# Interface mutations in a minibinder against the DsbD thioredoxin domain

A tryptophan just ahead of the Cys-X-X-Cys motif marks the binding site considered here, on the thioredoxin domain of thiol:disulfide interchange protein DsbD 1 from Pseudomonas aeruginosa. All structures and binding effects below are predicted by computation, and none has been measured.

Target sequence: HPLGRSVPSIHAGPPSTPGEWQNLTTPAQLDAALAEARQAGKPVLLDWYADWCISCKVIERQVLTDPTVQARLPAYRLLRFDITESNPAQRGLLDRYNLFGPPAILFFAPGGDEWSDLRVIGEIDAAGLAERLRRAAT

Starting binder, 69 residues: NMSKKKLKKIAKELRKLDKKYGLPKNFAHVVDKFEEGKLTPKKLVKYMRNVYGSHNKEFFDELEKILDQ

Here is the predicted structure of the unmutated complex.
């Protein structure tokens, strides 16, 4: 649609549609998105991604598309942090979260605290992710 | 357990791999964390297999030789 082809927005506005991922590239965007999810009382799934990350592409193609996973995703605010550029701000953000790079998946409770026990570092299969999505909902 | 001098030597060799193999863009950051002692050799190899894949045996053989010195 014509509106979707216009000048990129400078706002880090959240998508309101269940099941849609909000793509983020800056620390300010991530901080705002997490704050908005907390204010909305929504749990968060934060996916760390880069175009150069082979395992990230496998996760997108084979794990995030799995019907069992897809059925559980609408309960979450879905955030994708894209570090393809690997700029200093993005590397600083990795340090803040104690991450070395993608792939990683972090879970946040409705109140904003991370469920660190559920953190995924590296590859995961659909069954493993679906189980973590189930545990976070309970 | 590695000395700072040994970590620095190994990090130099790791940075040479970047030029040879066209590694992921954040590889320099990963090597920095290794040099700081924040990443063990085992975790570094596992990370590279996750990001770069396991298909380039020549790279991983070279990586492991550098890390095992």
């Amino acid at each position: 649609h014509p509106l979707g082809r216009s000048v990129p927005s400078i706002h880090a506005g959240p998508p309101s549609t269940p099941g849609e991922w909000q793509n983020l590239t800056t620390p300010a965007q991530l901080d705002a998105a997490l704050a908005e999810a907390r204010q909305a009382g929504k749990p968060v799934l934060l996916d760390w991604y880069a175009d150069w990350c082979i395992s990230c592409k496998v996760i997108e193609r084979q794990v995030l598309t799995d019907p069992t996973v897809q059925a559980r995703l609408p309960a979450y605010r879905l955030l994708r942090f894209d570090i393809t550029e690997s700029n200093p701000a993005q590397r600083g953000l990795l340090d803040r979260y104690n991450l070395f790079g993608p792939p990683a998946i972090l879970f946040f409770a409705p109140g904003g605290d991370e469920w660190s026990d559920l953190r995924v570092i590296g590859e995961i299969d659909a069954a493993g992710l679906a189980e973590r999505l189930r545990r976070a909902a309970t | 357990n590695m000395s700072k001098k040994k970590l620095k030597k190994i990090a130099k060799e790791l940075r040479k791999l970047d030029k040879k193999y066209g590694l992921p863009k954040n590889f320099a950051h990963v090597v920095d964390k290794f040099e700081e002692g924040k990443l063990t050799p085992k975790k570094l190899v596992k990370y590279m297999r996750n990001v770069y894949g396991s298909h380039n045996k020549e790279f991983f053989d070279e990586l492991e030789k550098i890390l095992d010195q």

In the starting model, binder Pro24, Asn26 and Val51 surround that tryptophan, target Trp52, while binder Lys33, Leu39 and Tyr47 gather around target Phe100. The binder's second helix reaches target Arg91 and Asp95, and its third forms backbone hydrogen bonds with target Ile54 and Ser55. Each mutant is built from and compared with the incumbent, the best design so far.

## 1. Lys33Asn/Tyr47Leu

With Lys33Asn/Tyr47Leu, the complex is predicted to form far less readily, and the starting design stays. Binder Lys33, in helix 2, ordinarily pairs with target Asp95, while Tyr47, in helix 3, lies against target Phe100 and Gly101. The mutant cannot be placed reliably. Losing either the charge or the aromatic ring could be responsible.

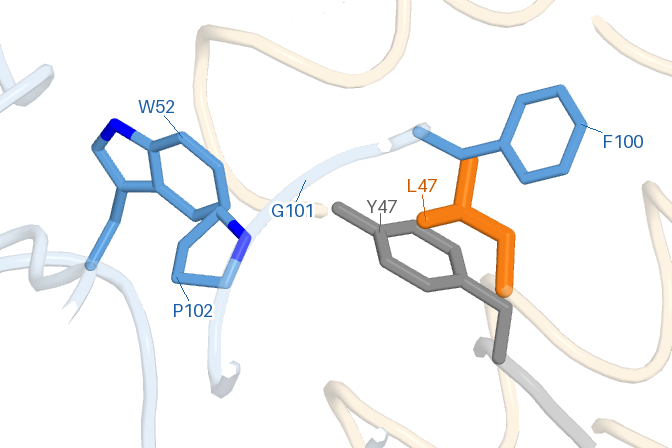
Binder Tyr47Leu, with the old side chain in gray, the new one in orange, and target Trp52, Phe100, Gly101 and Pro102 in blue. Dashes in these pictures mark polar contacts in a single prediction; a bond that most other predictions lack is treated as absent in the text.

## 2. Lys33Glu

The binder bearing Lys33Glu is predicted to engage the target far less tightly than the incumbent does, and is dropped. Lysine offers a salt bridge to target Asp95 and an aliphatic stem to target Phe100. No dependable pose emerges for glutamate, but it plausibly turns attraction to the aspartate into repulsion.

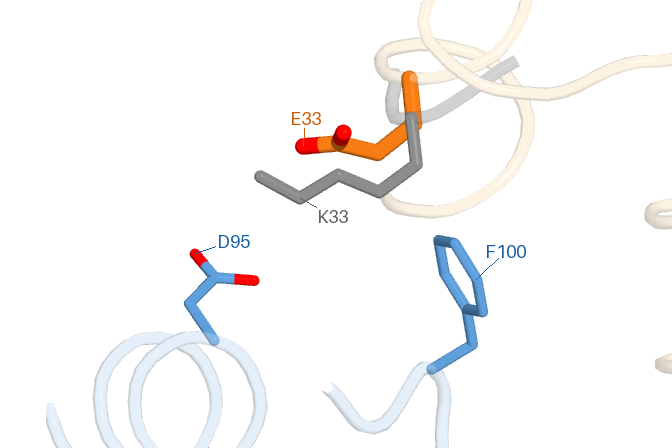
Binder Lys33Glu with target Asp95 and Phe100.

## 3. Val30Ser

Carrying Val30Ser, the design is predicted to be a much weaker binder than the incumbent, so valine stays. This helix 2 residue only grazes target Phe100, and the mutant's placement is uncertain, so contacts do not explain the size of the loss. A small polar side chain may disturb the binder's own hydrophobic packing.

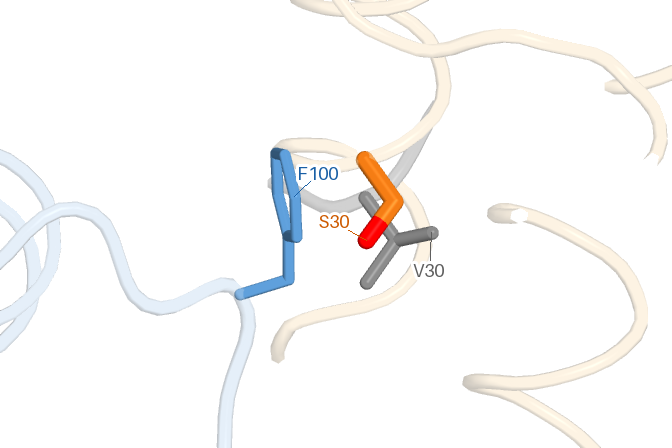
Binder Val30Ser beside target Phe100.

## 4. Lys25Arg

Lys25Arg in the binder is expected to leave affinity about the same, and is not adopted. The helix 2 lysine brushes target Trp52, Thr84 and Ser86, whereas arginine brushes Ser86 and Arg91. Both are cationic and peripheral, which may make them interchangeable. New contacts elsewhere, including a hydrogen bond from binder His29 to the target Leu99 backbone, bring no evident benefit.

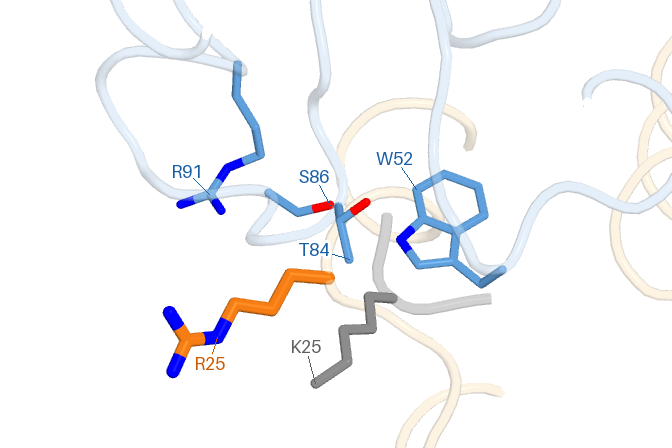
Binder Lys25Arg with target Trp52, Thr84, Ser86 and Arg91.

## 5. Lys38Glu/Leu39Tyr

With Lys38Glu/Leu39Tyr, the complex is predicted to form less readily, and neither mutation is kept. Both lie in the binder loop between helices 2 and 3, where Leu39 rests on target Phe100 and Lys38 scarcely reaches it. Lacking a trustworthy pose, this mutant cannot distinguish the effect of reversed charge from that of added bulk.

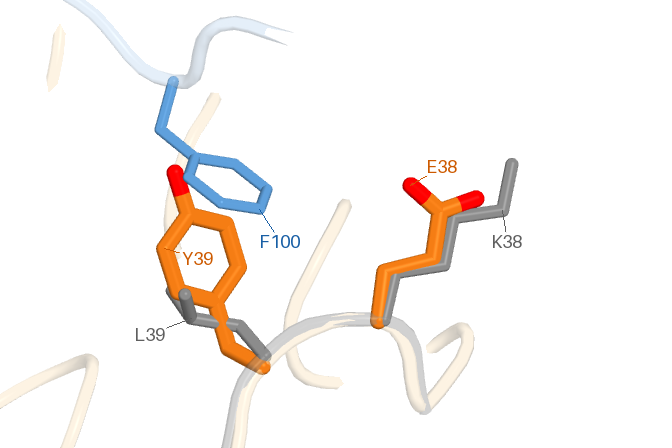
Binder Lys38Glu/Leu39Tyr laid onto the earlier design's pose, with target Phe100.

## 6. His29Tyr

The binder bearing His29Tyr is predicted to engage the target more tightly, and becomes the incumbent. Histidine at this helix 2 position leans only on target Arg91. Tyrosine spreads across target Arg91, Leu94, Asp95 and Phe100 and hydrogen-bonds to Asp95, while binder Val51 gains contact with target Cys53. A larger ring tipped with a hydroxyl appears to suit this partly hydrophobic, partly charged patch.

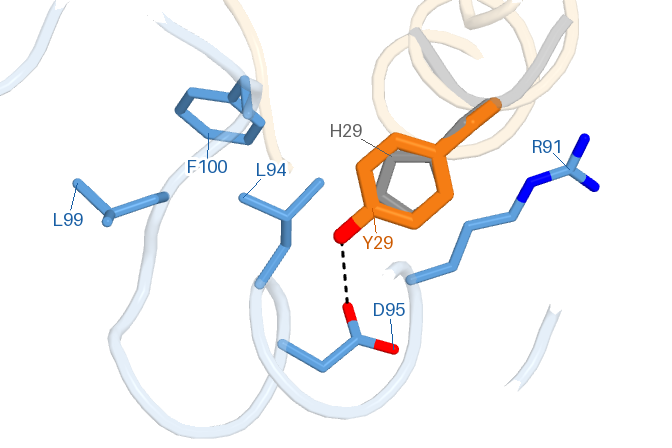
Binder His29Tyr with target Arg91, Leu94, Asp95, Leu99 and Phe100.

## 7. Leu39Met

Carrying Leu39Met, the design is predicted to bind much as the incumbent does, and leucine is retained. Either side chain reaches from the binder loop to target Phe100. Methionine is flexible, nonpolar and close to leucine in size, so it presumably covers the ring about as well.

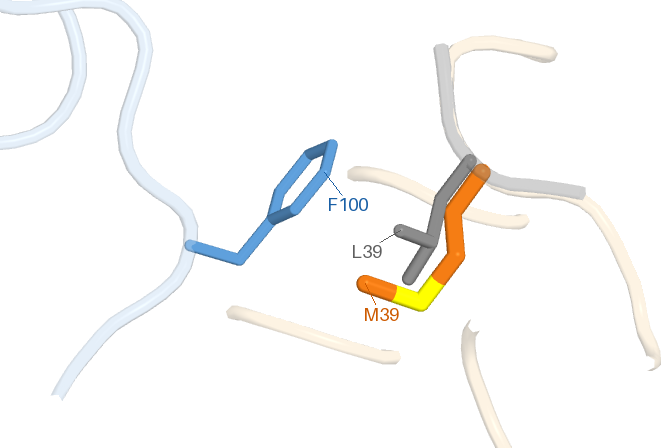
Binder Leu39Met beside target Phe100.

## 8. Leu39Tyr

Leu39Tyr alone is expected to lower affinity, and is discarded. Tyrosine still meets target Phe100, as leucine does, so the contacts give no clear cause. Its rigid, bulkier ring may fit this loop less comfortably than leucine or methionine. The same mutation could therefore have contributed to the loss in mutant 5.

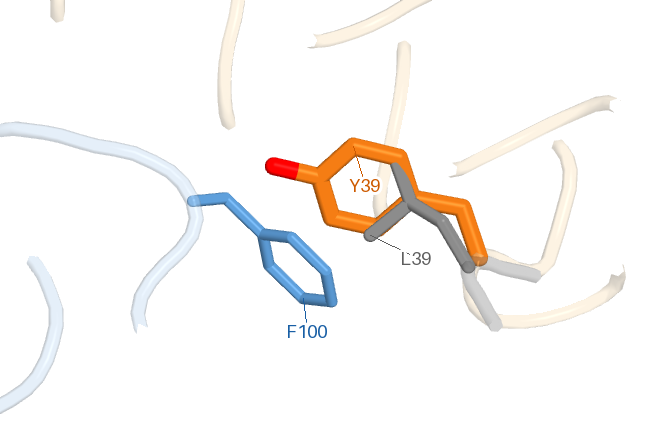
Binder Leu39Tyr beside target Phe100.

## 9. Asn50Leu

With Asn50Leu, the complex is predicted to form far more readily, giving a new incumbent. The binder backbone at this helix 3 position keeps its hydrogen bonds to target Ser55, and leucine adds packing against target Ser55 and Glu123. Binder Tyr47 now touches target Pro102 and bonds to its backbone, although binder Asn26 loses its bond to the target Phe100 backbone. The gain may come from placing nonpolar surface beside existing hydrogen bonds, shielding them from water.

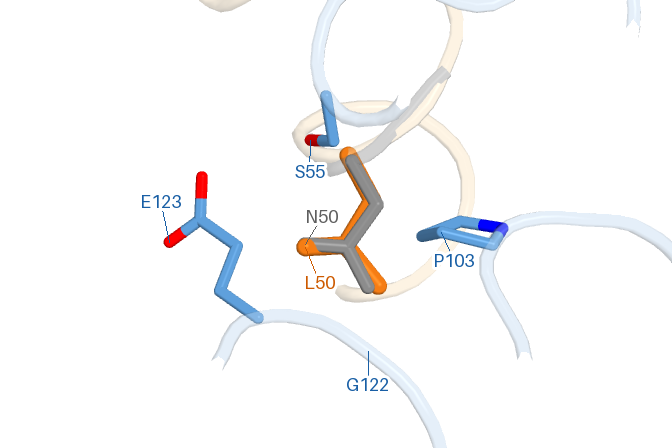
Binder Asn50Leu with target Ser55, Pro103, Gly122 and Glu123.

## 10. Tyr47Phe

The binder bearing Tyr47Phe is predicted to engage the target about as tightly as the incumbent, which stays. Removing the hydroxyl eliminates the hydrogen bond to the target Pro102 backbone, and the ring's contacts shift from target Gly101 and Pro102 to Phe100 and Gly101. That bond seems dispensable, making it an unlikely explanation for the preceding gain.

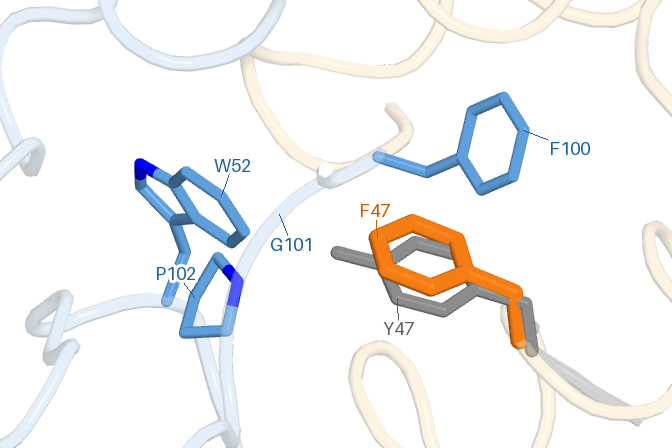
Binder Tyr47Phe with target Trp52, Phe100, Gly101 and Pro102.

## 11. Tyr29Thr

Carrying Tyr29Thr, the design is predicted to be a weaker binder, and is set aside. Threonine only skims target Arg91 and Phe100, giving up tyrosine's broad packing and its hydrogen bond to target Asp95. Binder Val30 and Tyr47 settle against target Phe100 without making up the difference. Threonine is probably too short, and its β-branching is also less favorable in a helix.

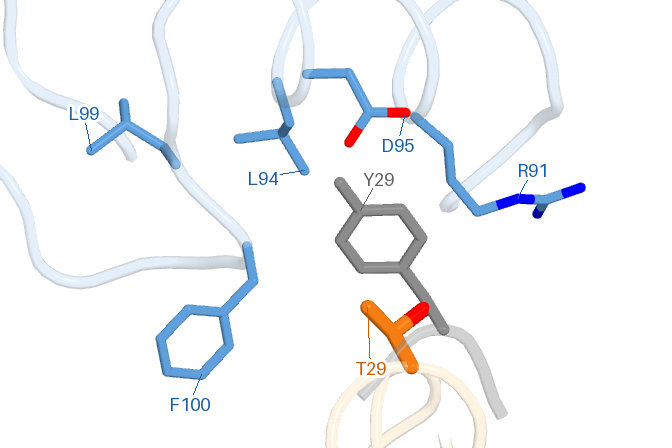
Binder Tyr29Thr with target Arg91, Leu94, Asp95, Leu99 and Phe100.

## 12. Asn26His/Tyr52Leu

Asn26His/Tyr52Leu in the binder is expected to raise affinity, and both mutations are carried forward. His26, in helix 2, keeps asparagine's contact with target Trp52, adds packing and a hydrogen bond to target Ser86, and restores the bond to the target Phe100 backbone. Binder residue 52, in helix 3, only grazes target Ile54 before and after. Binder Lys38 also gains contact with target Phe100, while binder Lys25 leaves target Trp52. Histidine offers the more visible explanation, but neither mutation is tested alone.

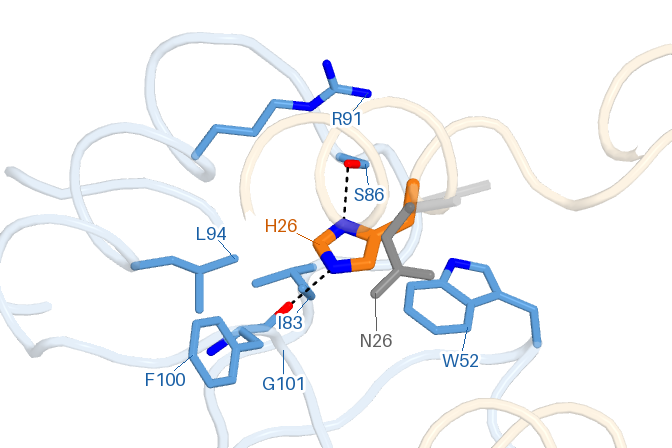
Binder Asn26His among target residues including Trp52, Ile83, Ser86 and Phe100.

## 13. His26Met

With His26Met, the complex is predicted to form far less readily, so histidine stays. Methionine lies against target Trp52, Ile83 and Leu94 but lacks the hydrogen bonds to Ser86 and the Phe100 backbone. Binder Lys25, Lys38 and Leu50 also lose contacts. This pocket apparently needs polar partners that hydrophobic packing cannot replace.

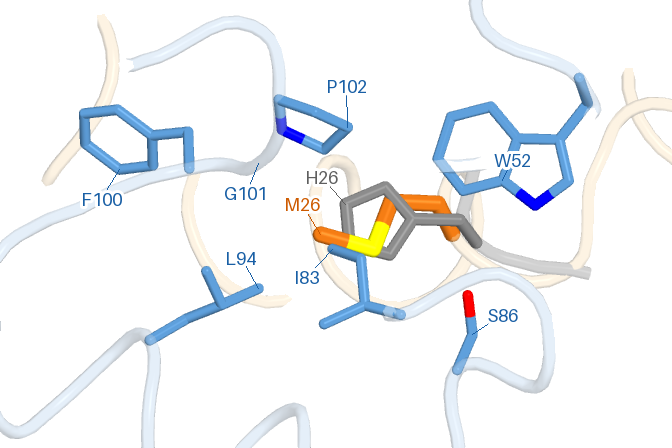
Binder His26Met among target residues including Trp52, Ile83, Ser86, Leu94 and Phe100.

## 14. Leu39Met/Leu50Ile

The binder bearing Leu39Met/Leu50Ile is predicted to engage the target about as tightly as the incumbent, and does not replace it. Met39 maintains contact with target Phe100. Ile50 preserves the backbone bonds to target Ser55 and the contact with Glu123, while trading packing on Ser55 for Pro103. Both positions seem to tolerate a similar nonpolar side chain.

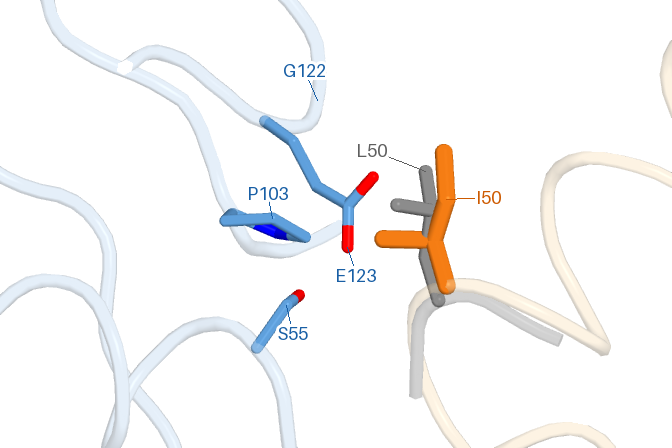
Binder Leu50Ile with target Ser55, Pro103, Gly122 and Glu123.

## 15. Pro24Val/Tyr29Glu

Carrying Pro24Val/Tyr29Glu, the design is predicted to be a far weaker binder, and is dropped. Valine preserves the loop proline's contact with target Trp52. Glu29 forms a salt bridge with target Arg91 but abandons tyrosine's contacts with Leu94, Asp95, Leu99 and Phe100. Lost ring packing and a negative charge near target Asp95 are plausible causes, although removing proline may also loosen the binder loop.

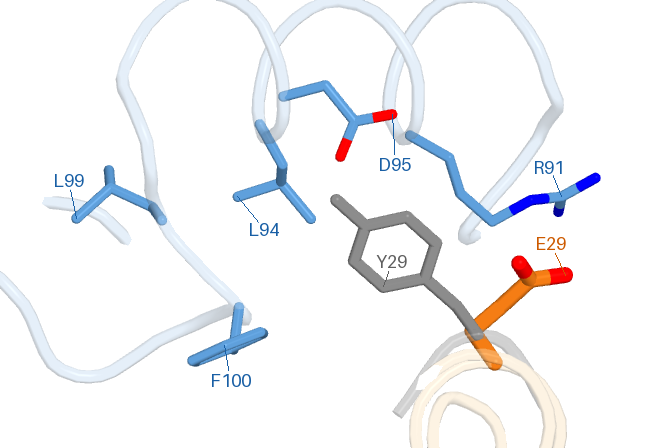
Binder Tyr29Glu with target Arg91, Leu94, Asp95, Leu99 and Phe100.

## 16. Tyr29His

Tyr29His in the binder is expected to leave affinity roughly intact, and the incumbent stands. Histidine retains only the contact with target Arg91, while binder His26 gains one with target Ile83. The contacts do not explain why reversing mutant 6 makes so little difference. The mutations adopted since then may have reduced the dependence on tyrosine.

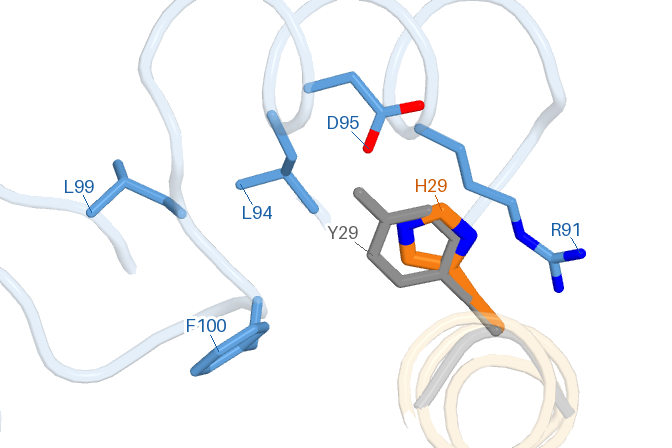
Binder Tyr29His with target Arg91, Leu94, Asp95, Leu99 and Phe100.

## The resulting design and its interface

The best design overall carries Asn26His/His29Tyr/Asn50Leu/Tyr52Leu. It is predicted to bind far better than the starting design, and its interface is modelled with confidence.

Final binder: NMSKKKLKKIAKELRKLDKKYGLPKHFAYVVDKFEEGKLTPKKLVKYMRLVLGSHNKEFFDELEKILDQ

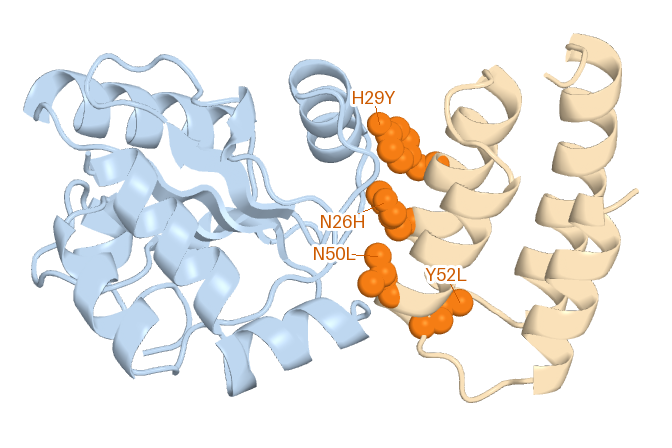
The whole final complex, with the target in pale blue, the binder in pale orange and the side chains that differ from the start as orange spheres.

The predictions favor a binder that surrounds target Trp52 and Phe100 while pairing its backbone, at positions 50 and 51, with target Ser55 and Ile54. Binder position 50 does best with a branched nonpolar side chain, leucine or apparently isoleucine. Position 26 favors histidine, which can both pack and hydrogen-bond, and position 33 favors lysine opposite target Asp95. Position 29 prefers a ring: tyrosine makes the broadest contacts, though histidine serves about as well in the final background. Around target Phe100, the models accept leucine or methionine at binder position 39 and tyrosine or phenylalanine at 47.

The same predictions argue against giving the binder glutamate at 33, serine in place of Val30, methionine at 26, tyrosine at 39, or threonine at 29. Glutamate at 29 is also suspect, although it is tested only alongside another mutation.